Designing a minibinder for a flavin reductase-like protein

The target is a flavin reductase-like domain-containing protein from Eubacteriales, possibly a single domain of it. The site spans a short stretch of strand and the neighbouring loops and helices, with two tryptophans and a mixture of basic and acidic side chains.

Target sequence: MKEINAEELKGNLIEMINKKWALVTAGDHEKANTMTVSWGSFGEFWSKPVITIYIRPQRYTKQFIDEQKEFSVCMLPEEYRKALTYCGRTSGKDVADKFAGAGLTLDFCGDVPVIKEAGITLICRKMCEGDIDPATFADPEEGAKVYPDKDYHRYYIAEIEKVLVPDEY

Starting binder, 81 residues: GVPYLGEVKTAEQMVKLLENVDYVFDRDPDMSVSDFKDKLKRRLAEFPLAAEMAAMVDEFTVENVGEEAKKLAKFIRENLL

Backbone model:
């Protein structure tokens, strides 16, 4: 694995998050958890490269994200697609070891939990967060279809502090 | 296409969703099976035979949701359509 600048990431970022999906992992050395995401954005904010993630209020991983300054976002090789399906469908609240259940290995970059099998690892520091406010929906009917149970996502805008990729990237 | 759960108003739409549950999870992979079960039971409460259908939903697991959702779709076809 080698470190690159975020601006050197290759490929279609929409395809990367929406079609290939990613794992958001948060916690510490005592306990960590992960979940699959397919909604997010990449950009520039406060003169820093950033990722924005969206987390529903009932997801077990949310408490880990809220308690920590940093989290990781990992994109995995195609052979791990079943692991991503498992991590999306399974709450870490319902299993003893979600990483083992997914066939994944918890590792650390400093104190930040990461997925050892990842092809791309983003180390992210929270900058700004807030709850999606239904009063701001440009089309309230469209918003109602997405949130029939009013489980509005919390968004997290995070600086991409470190990008780890395969040595031959 | 396959409706979102929030768009479902008819038994036909519910069957379409339940017959395609793997696609439903793939388009929203941050929705767990436990979240789906809760949301589905709330929507089914507006249909006839809600208690029996809720009992079927209670049997859904990560491992069986595809097969069990199709069984519920069949139940709906046979009893509500």
């Amino acid at each position: 694995m080698k470190e690159i600048n975020a601006e050197e990431l290759k490929g279609n970022l929409i395809e990367m998050i929406n079609k290939k999906w990613a794992l958001v992992t948060a916690g510490d050395h005592e306990k960590a958890n992960t979940m699959t995401v397919s909604w997010g954005s990449f950009g520039e904010f406060w003169s820093k490269p950033v990722i924005t993630i969206y987390i529903r209020p009932q997801r077990y991983t949310k408490q880990f994200i809220d308690e920590q300054k940093e989290f990781s976002v990992c994109m995995l090789p195609e052979e791990y697609r079943k692991a991503l399906t498992y991590c999306g469908r399974t709450s870490g609240k319902d299993v003893a070891d979600k990483f083992a259940g997914a066939g994944l290995t918890l590792d650390f970059c400093g104190d930040v939990p990461v997925i050892k099998e990842a092809g791309i690892t983003l180390i992210c520091r929270k900058m700004c967060e807030g709850d999606i406010d239904p009063a701001t929906f440009a089309d309230p009917e469209e918003g109602a279809k997405v949130y029939p149970d009013k489980d509005y996502h919390r968004y997290y805008i995070a600086e991409i502090e470190k990008v780890l990729v395969p040595d031959e990237y | 296409g396959v409706p979102y759960l929030g768009e479902v108003k008819t038994a036909e739409q519910m069957v379409k969703l339940l017959e395609n549950v793997d696609y439903v999870f793939d388009r929203d992979p941050d929705m767990s099976v436990s979240d789906f079960k809760d949301k589905l039971k709330r929507r089914l409460a507006e249909f006839p035979l809600a208690a029996e259908m809720a009992a079927m939903v209670d049997e859904f697991t990560v491992e069986n949701v595809g097969e069990e959702a199709k069984k519920l779709a069949k139940f709906i076809r046979e009893n509500l359509l």

Every structure and binding effect described here is computed, not measured.

At the start, the loop between the binder's second and third helices lays P29 against target W21, T36 and S38, while binder D22, F25, D26 and V33 gather around target R89. Each step makes substitutions in the template, meaning the best design so far.

The D22Q/R27K variant's predicted grip on the target is looser than before. Binder D22 had formed a salt bridge with target R89, while binder R27 only grazed target S38. The variant cannot be placed reliably, so the lost charge pair is only a plausible cause.

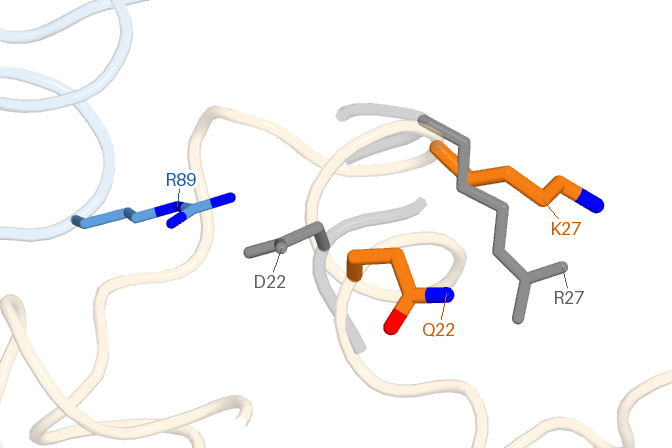
D22Q/R27K near target R89, with old side chains gray, new ones orange and target residues blue. Here and below, any dashes link polar atoms that lie close in one sampled model; the discussion ignores those that don't recur across predictions.

Once P29T is introduced, the design is predicted to bind far more tightly, and it becomes the template. Threonine keeps proline's packing against target W21, T36 and S38 and adds hydrogen bonds to the T36 and S38 backbone and the S38 side chain, while its own backbone bonds to target R59. It probably satisfies polar groups that proline could only cover. Next door, binder D28 now rests on target W39, and binder D30 gains packing with target M35 and a salt bridge with R56.

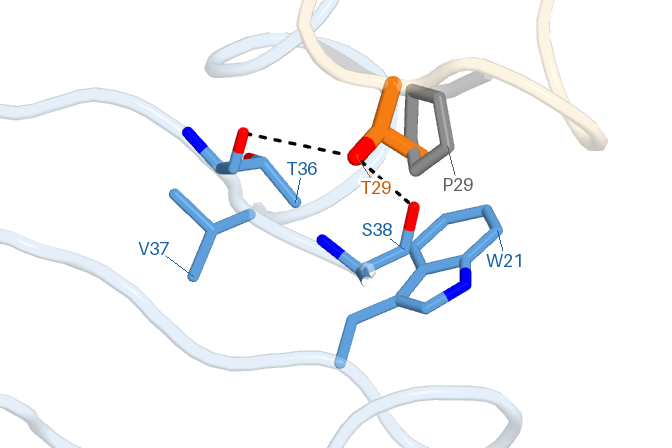
P29T beside target W21, T36, V37 and S38.

On this prediction, D28E would make binding about the same, so it is not kept. The longer acid retains target W39 and R56 and also reaches R59, but binder D30 loses its salt bridge to target R56 and hydrogen bond to H153. Gain and loss may cancel.

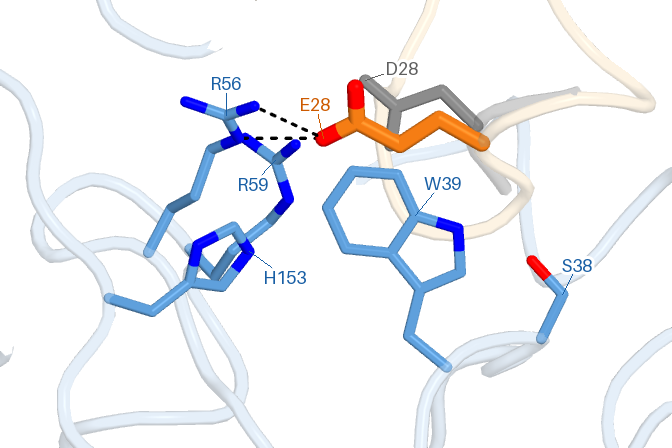
D28E among target W39, R56, R59 and H153.

The next step is T29L/D30H/S34R, and the computed outcome is a large decline in binding. Leucine keeps none of threonine's steady contacts, and histidine trades aspartate's contacts with target M35, R56 and H153 for packing on W39. Binder R34 pairs with target D94 but puts a positive charge beside K93, formerly serine's hydrogen-bond partner. Any of the three could contribute.

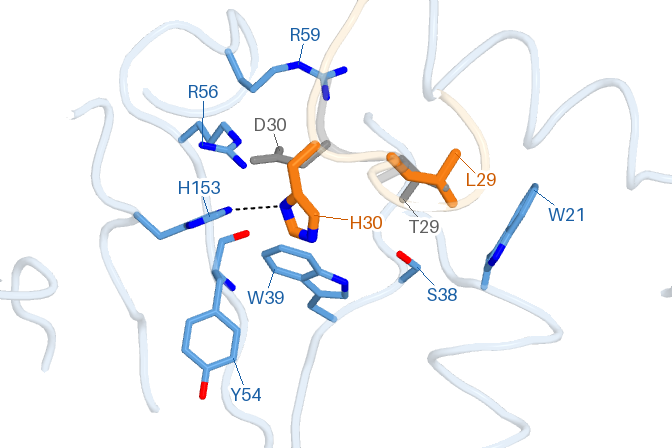
T29L and D30H with target W21, S38, W39, R56 and R59.

With D26R, predicted affinity falls sharply. Arginine still lies against target W21, but the salt bridge to target R89 is gone, and binder T29 loses its bond to the target T36 backbone. The negative charge appears to matter, perhaps also for seating the adjoining loop.

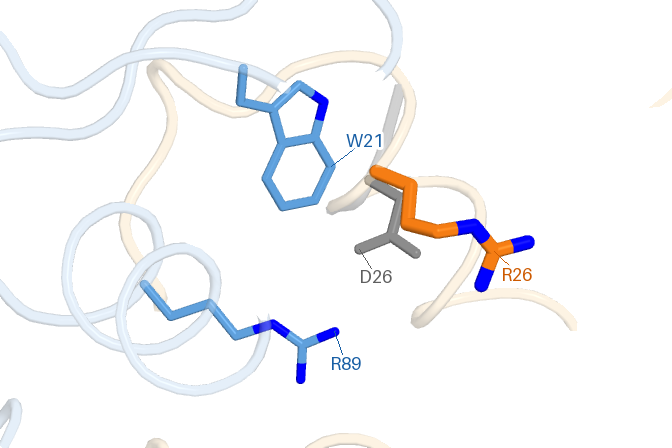
D26R beside target W21 and R89.

The binder with G6L/D30K/D35H is expected to bind far less avidly than the template. Binder G6 had brushed target K145 and P148, binder D35 had leaned on target Q58, and binder D30 had engaged target M35, R56, R59 and H153. No dependable pose emerges. A lysine among those arginines is the obvious suspect, but this step does not isolate it.

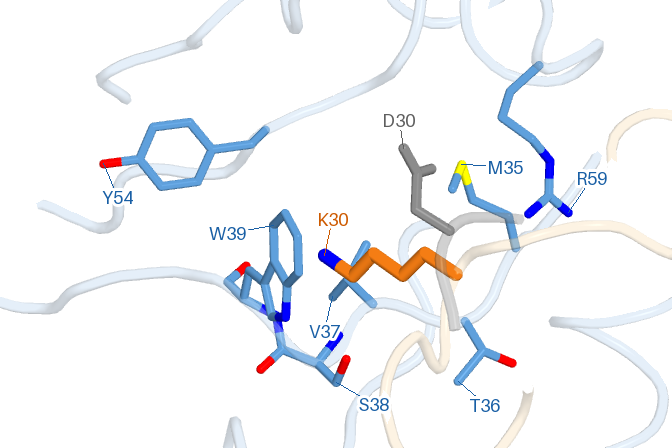
D30K laid onto the earlier design's pose, near target M35, T36, W39 and R59.

The M31Y/R43Y/V62S variant's modelled grip is much looser. Binder Y31 packs and hydrogen-bonds with target R56, which methionine hardly reached, and position 43 stays marginal. Binder S62 hydrogen-bonds to target R89 and T90 but gives up valine's packing on T90. With new bonds appearing, the contacts do not readily explain so large a loss.

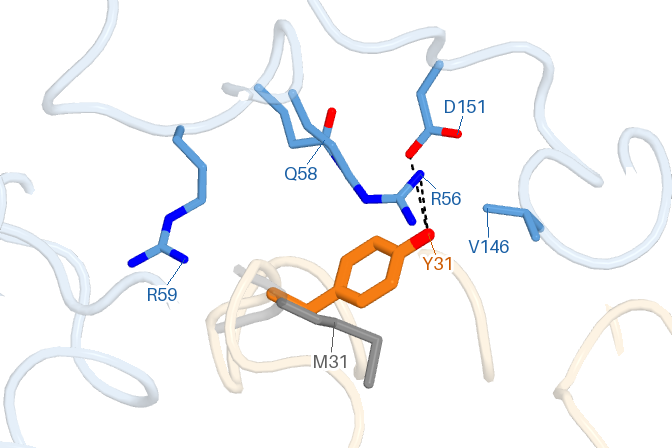
M31Y near target R56, Q58 and R59.

Once D26E/T29M/R42K is introduced, the design becomes a weaker binder in the prediction. Binder E26 pairs with target R81 instead of R89, and binder K42 loses arginine's salt bridge to target D149. Methionine packs against target W21, T36 and G88 but has no hydroxyl to make threonine's side-chain bonds. Each substitution gives something up, so the cost may be shared.

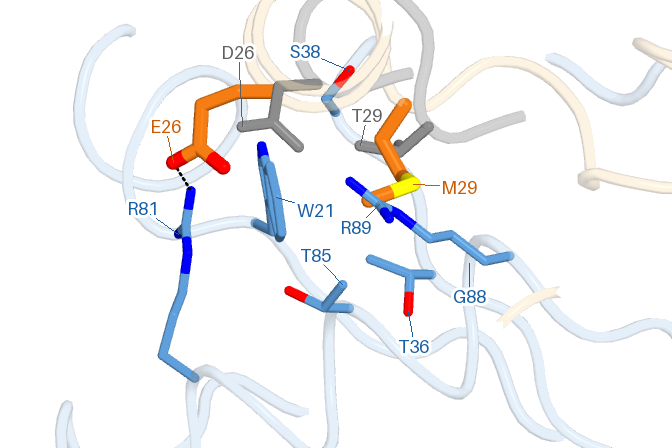
T29M and D26E with target W21, T36, S38, R81 and R89.

On this prediction, K16I/K39S would make binding stronger, and both substitutions enter the template. Binder position 16 has no lasting target contact either way. Binder K39 had bridged to target D149 and D151, but close to the positive R56; serine simply hydrogen-bonds to D149. Relief of that repulsion may outweigh the lost salt bridges. Binder M31 also settles against target R56, and binder G6 gains a backbone bond with target K145.

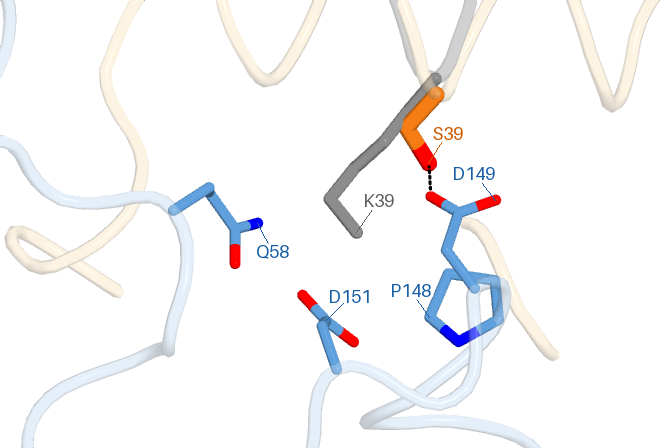
K39S near target Q58, P148, D149 and D151.

Next comes L5F/D28N, and the computed outcome for binding is a decline. Phenylalanine loses leucine's faint contact with target K145. The neutral asparagine only skims target W39 and R56, where aspartate had packing and a salt bridge, and binder R27 loses its backbone bond to W39. The missing charge seems the likelier cause.

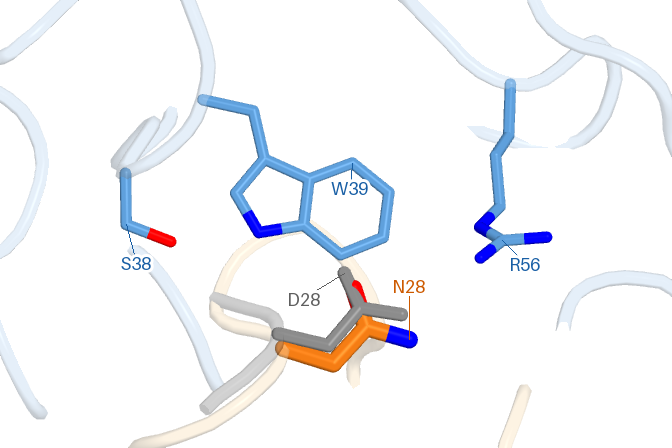
D28N beside target S38, W39 and R56.

With Y4R/A11P/D28E, predicted affinity rises, and all three are carried forward. Binder position 4 shifts from target K145 to V146, while position 11 remains without a steady contact. Binder E28 pairs with both target R56 and R59, and binder D30 now gains a backbone bond with target T36 and a salt bridge with R59. Since D28E alone made no difference earlier, the gain may come from its companions or depend on the changed template.

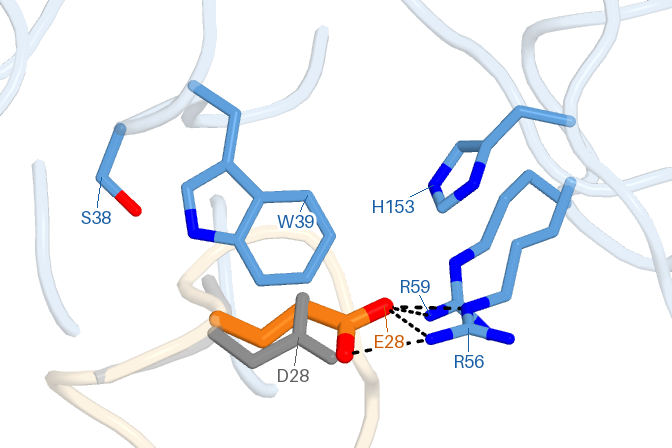
D28E with target S38, W39, R56 and R59.

The binder with M31L/V62L is expected to bind much less avidly than the template. Binder L31 scarcely meets target R59, where methionine had packed, and binder L62 exchanges target T90 for Y86 while keeping R89. Both positions remain hydrophobic, which suggests that shape matters at one or both.

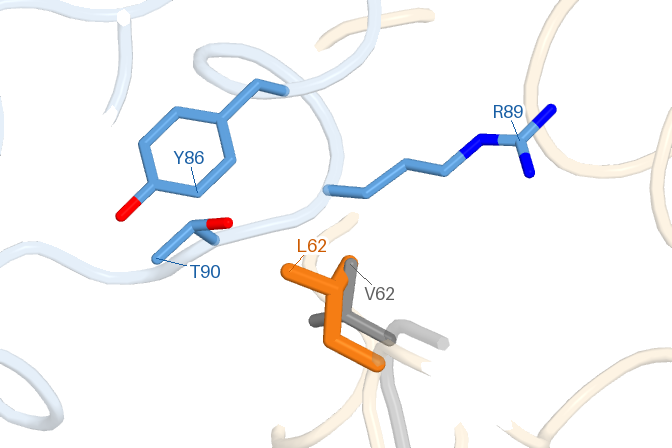
V62L beside target Y86, R89 and T90.

The D38E variant's predicted grip is about the same as before, and the template stays. Neither acid makes a sustained contact with the target, so the extra methylene presumably has little to affect.

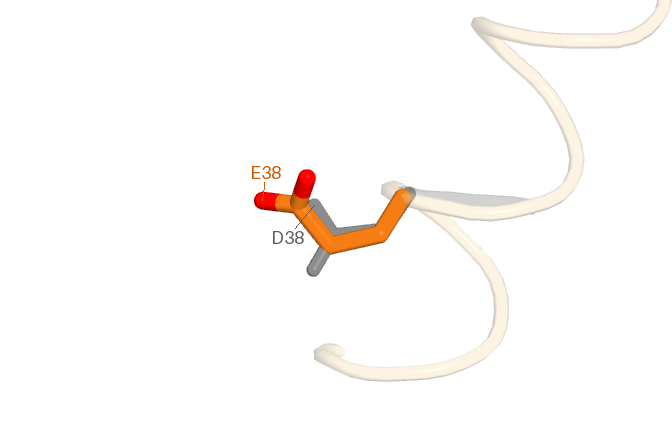
D38E, with no target residue close enough to draw.

Once E28R/S34L/D35N is introduced, the design is predicted to be a far weaker binder. Binder E28 had paired with target R56 and R59, and binder D35 with R59, while binder S34 only brushed the target. The variant has no reliable pose, but reversing one charge and removing another opposite these arginines would be expected to hurt.

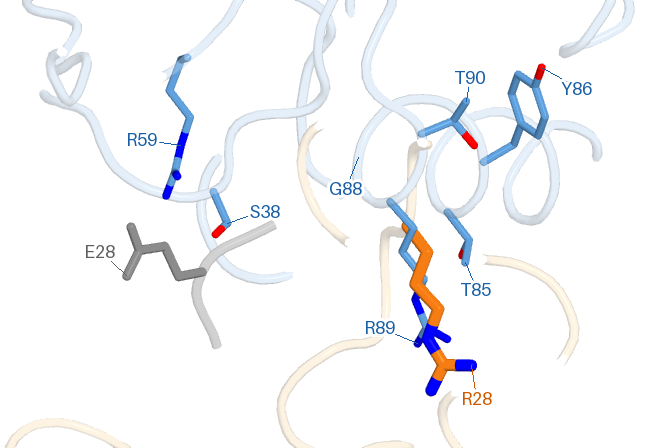
E28R laid onto the earlier design's pose, with target S38, R59, Y86 and R89.

On this prediction, E28D/R42K would make binding weaker. The shorter acid keeps target W39 and R56 but lets go of R59, and binder T29 and D30 lose backbone bonds to target S38 and T36. Lysine again fails to hold target D149 as arginine did. Either substitution could be responsible.

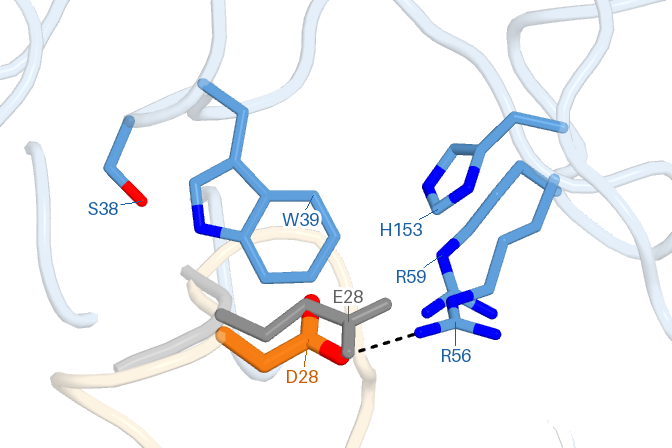
E28D among target S38, W39, R56 and R59.

The binder next receives E7W/R43W/V62H, and the computed outcome is a steep decline in binding. The tryptophans remove salt bridges to target K145 and D149, although binder W7 still rests on K145. Histidine keeps valine's contacts with target R89 and T90 and adds Y86, while binder E28 loses its bridge to target R59. The added packing apparently cannot replace the charge pairs.

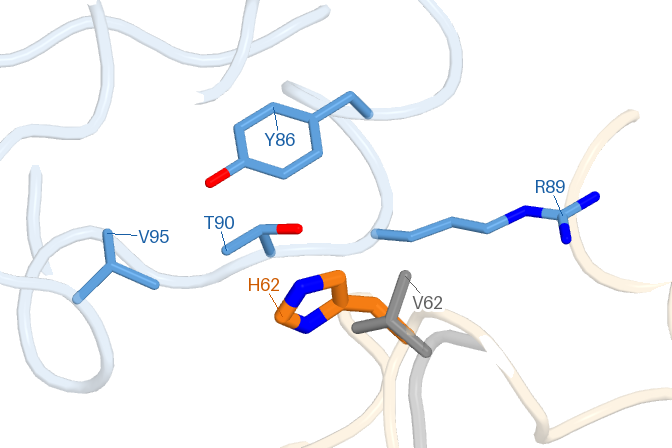
V62H near target Y86, R89, T90 and V95.

With S39K, predicted affinity falls a long way. Lysine regains its salt bridges to target D149 and D151 but again approaches R56, and binder T29 and D30 both lose their bonds to the target T36 backbone. This single reversal supports serine as the source of the K16I/K39S gain, and suggests that salt bridges can be a poor bargain when they bring like charges together and disturb the loop.

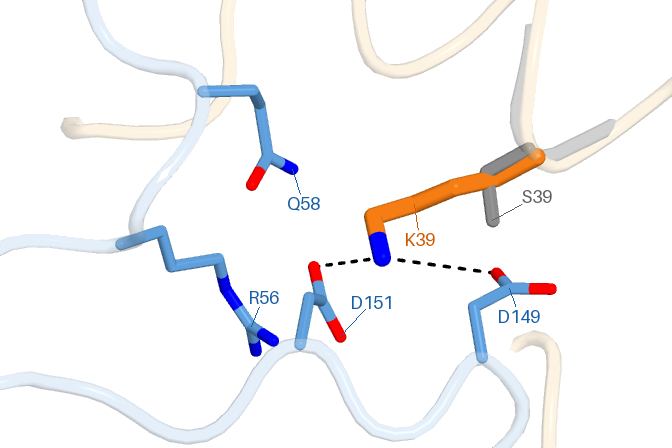
S39K among target R56, Q58, D149 and D151.

The best design overall is Y4R/A11P/K16I/D28E/P29T/K39S. It is predicted to bind far better than the start, with a confidently modelled interface.

Final sequence: GVPRLGEVKTPEQMVILLENVDYVFDRETDMSVSDFKDSLKRRLAEFPLAAEMAAMVDEFTVENVGEEAKKLAKFIRENLL

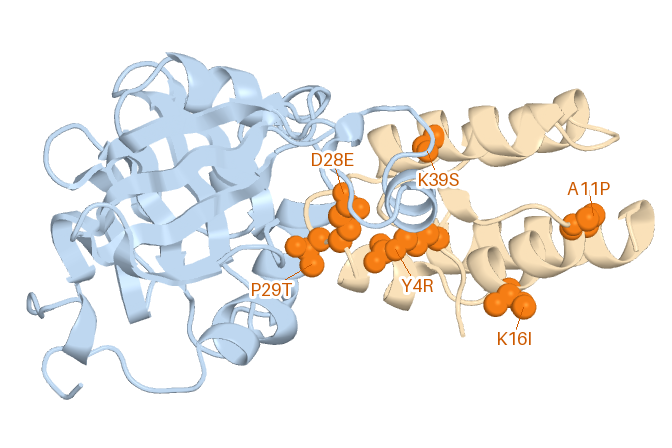
The final complex, with the target pale blue, the binder pale orange and side chains that differ from the start as orange spheres.

For this target, the predictions favor an acidic binder loop hydrogen-bonded to target T36 and S38. Binder position 29 is best served by threonine, which both packs and offers a hydroxyl. Around it they favor aspartate at 26, and probably 22, facing target R89, and an acid at 28 with aspartate at 30 facing target R56 and R59. Glutamate may have the edge at 28, though no single substitution establishes that. At binder position 39, small, neutral serine is clearly preferred to lysine.

On the less direct evidence of combined substitutions, the predictions also favor keeping binder E7 against target K145, binder R42 and R43 against target D149, binder M31 and D35 against target R59, and a compact valine at binder 62 against target R89 and T90. They disfavor positive charge near the target's arginines, neutralizing the acids that face them, and larger hydrophobic side chains in place of the loop's threonine.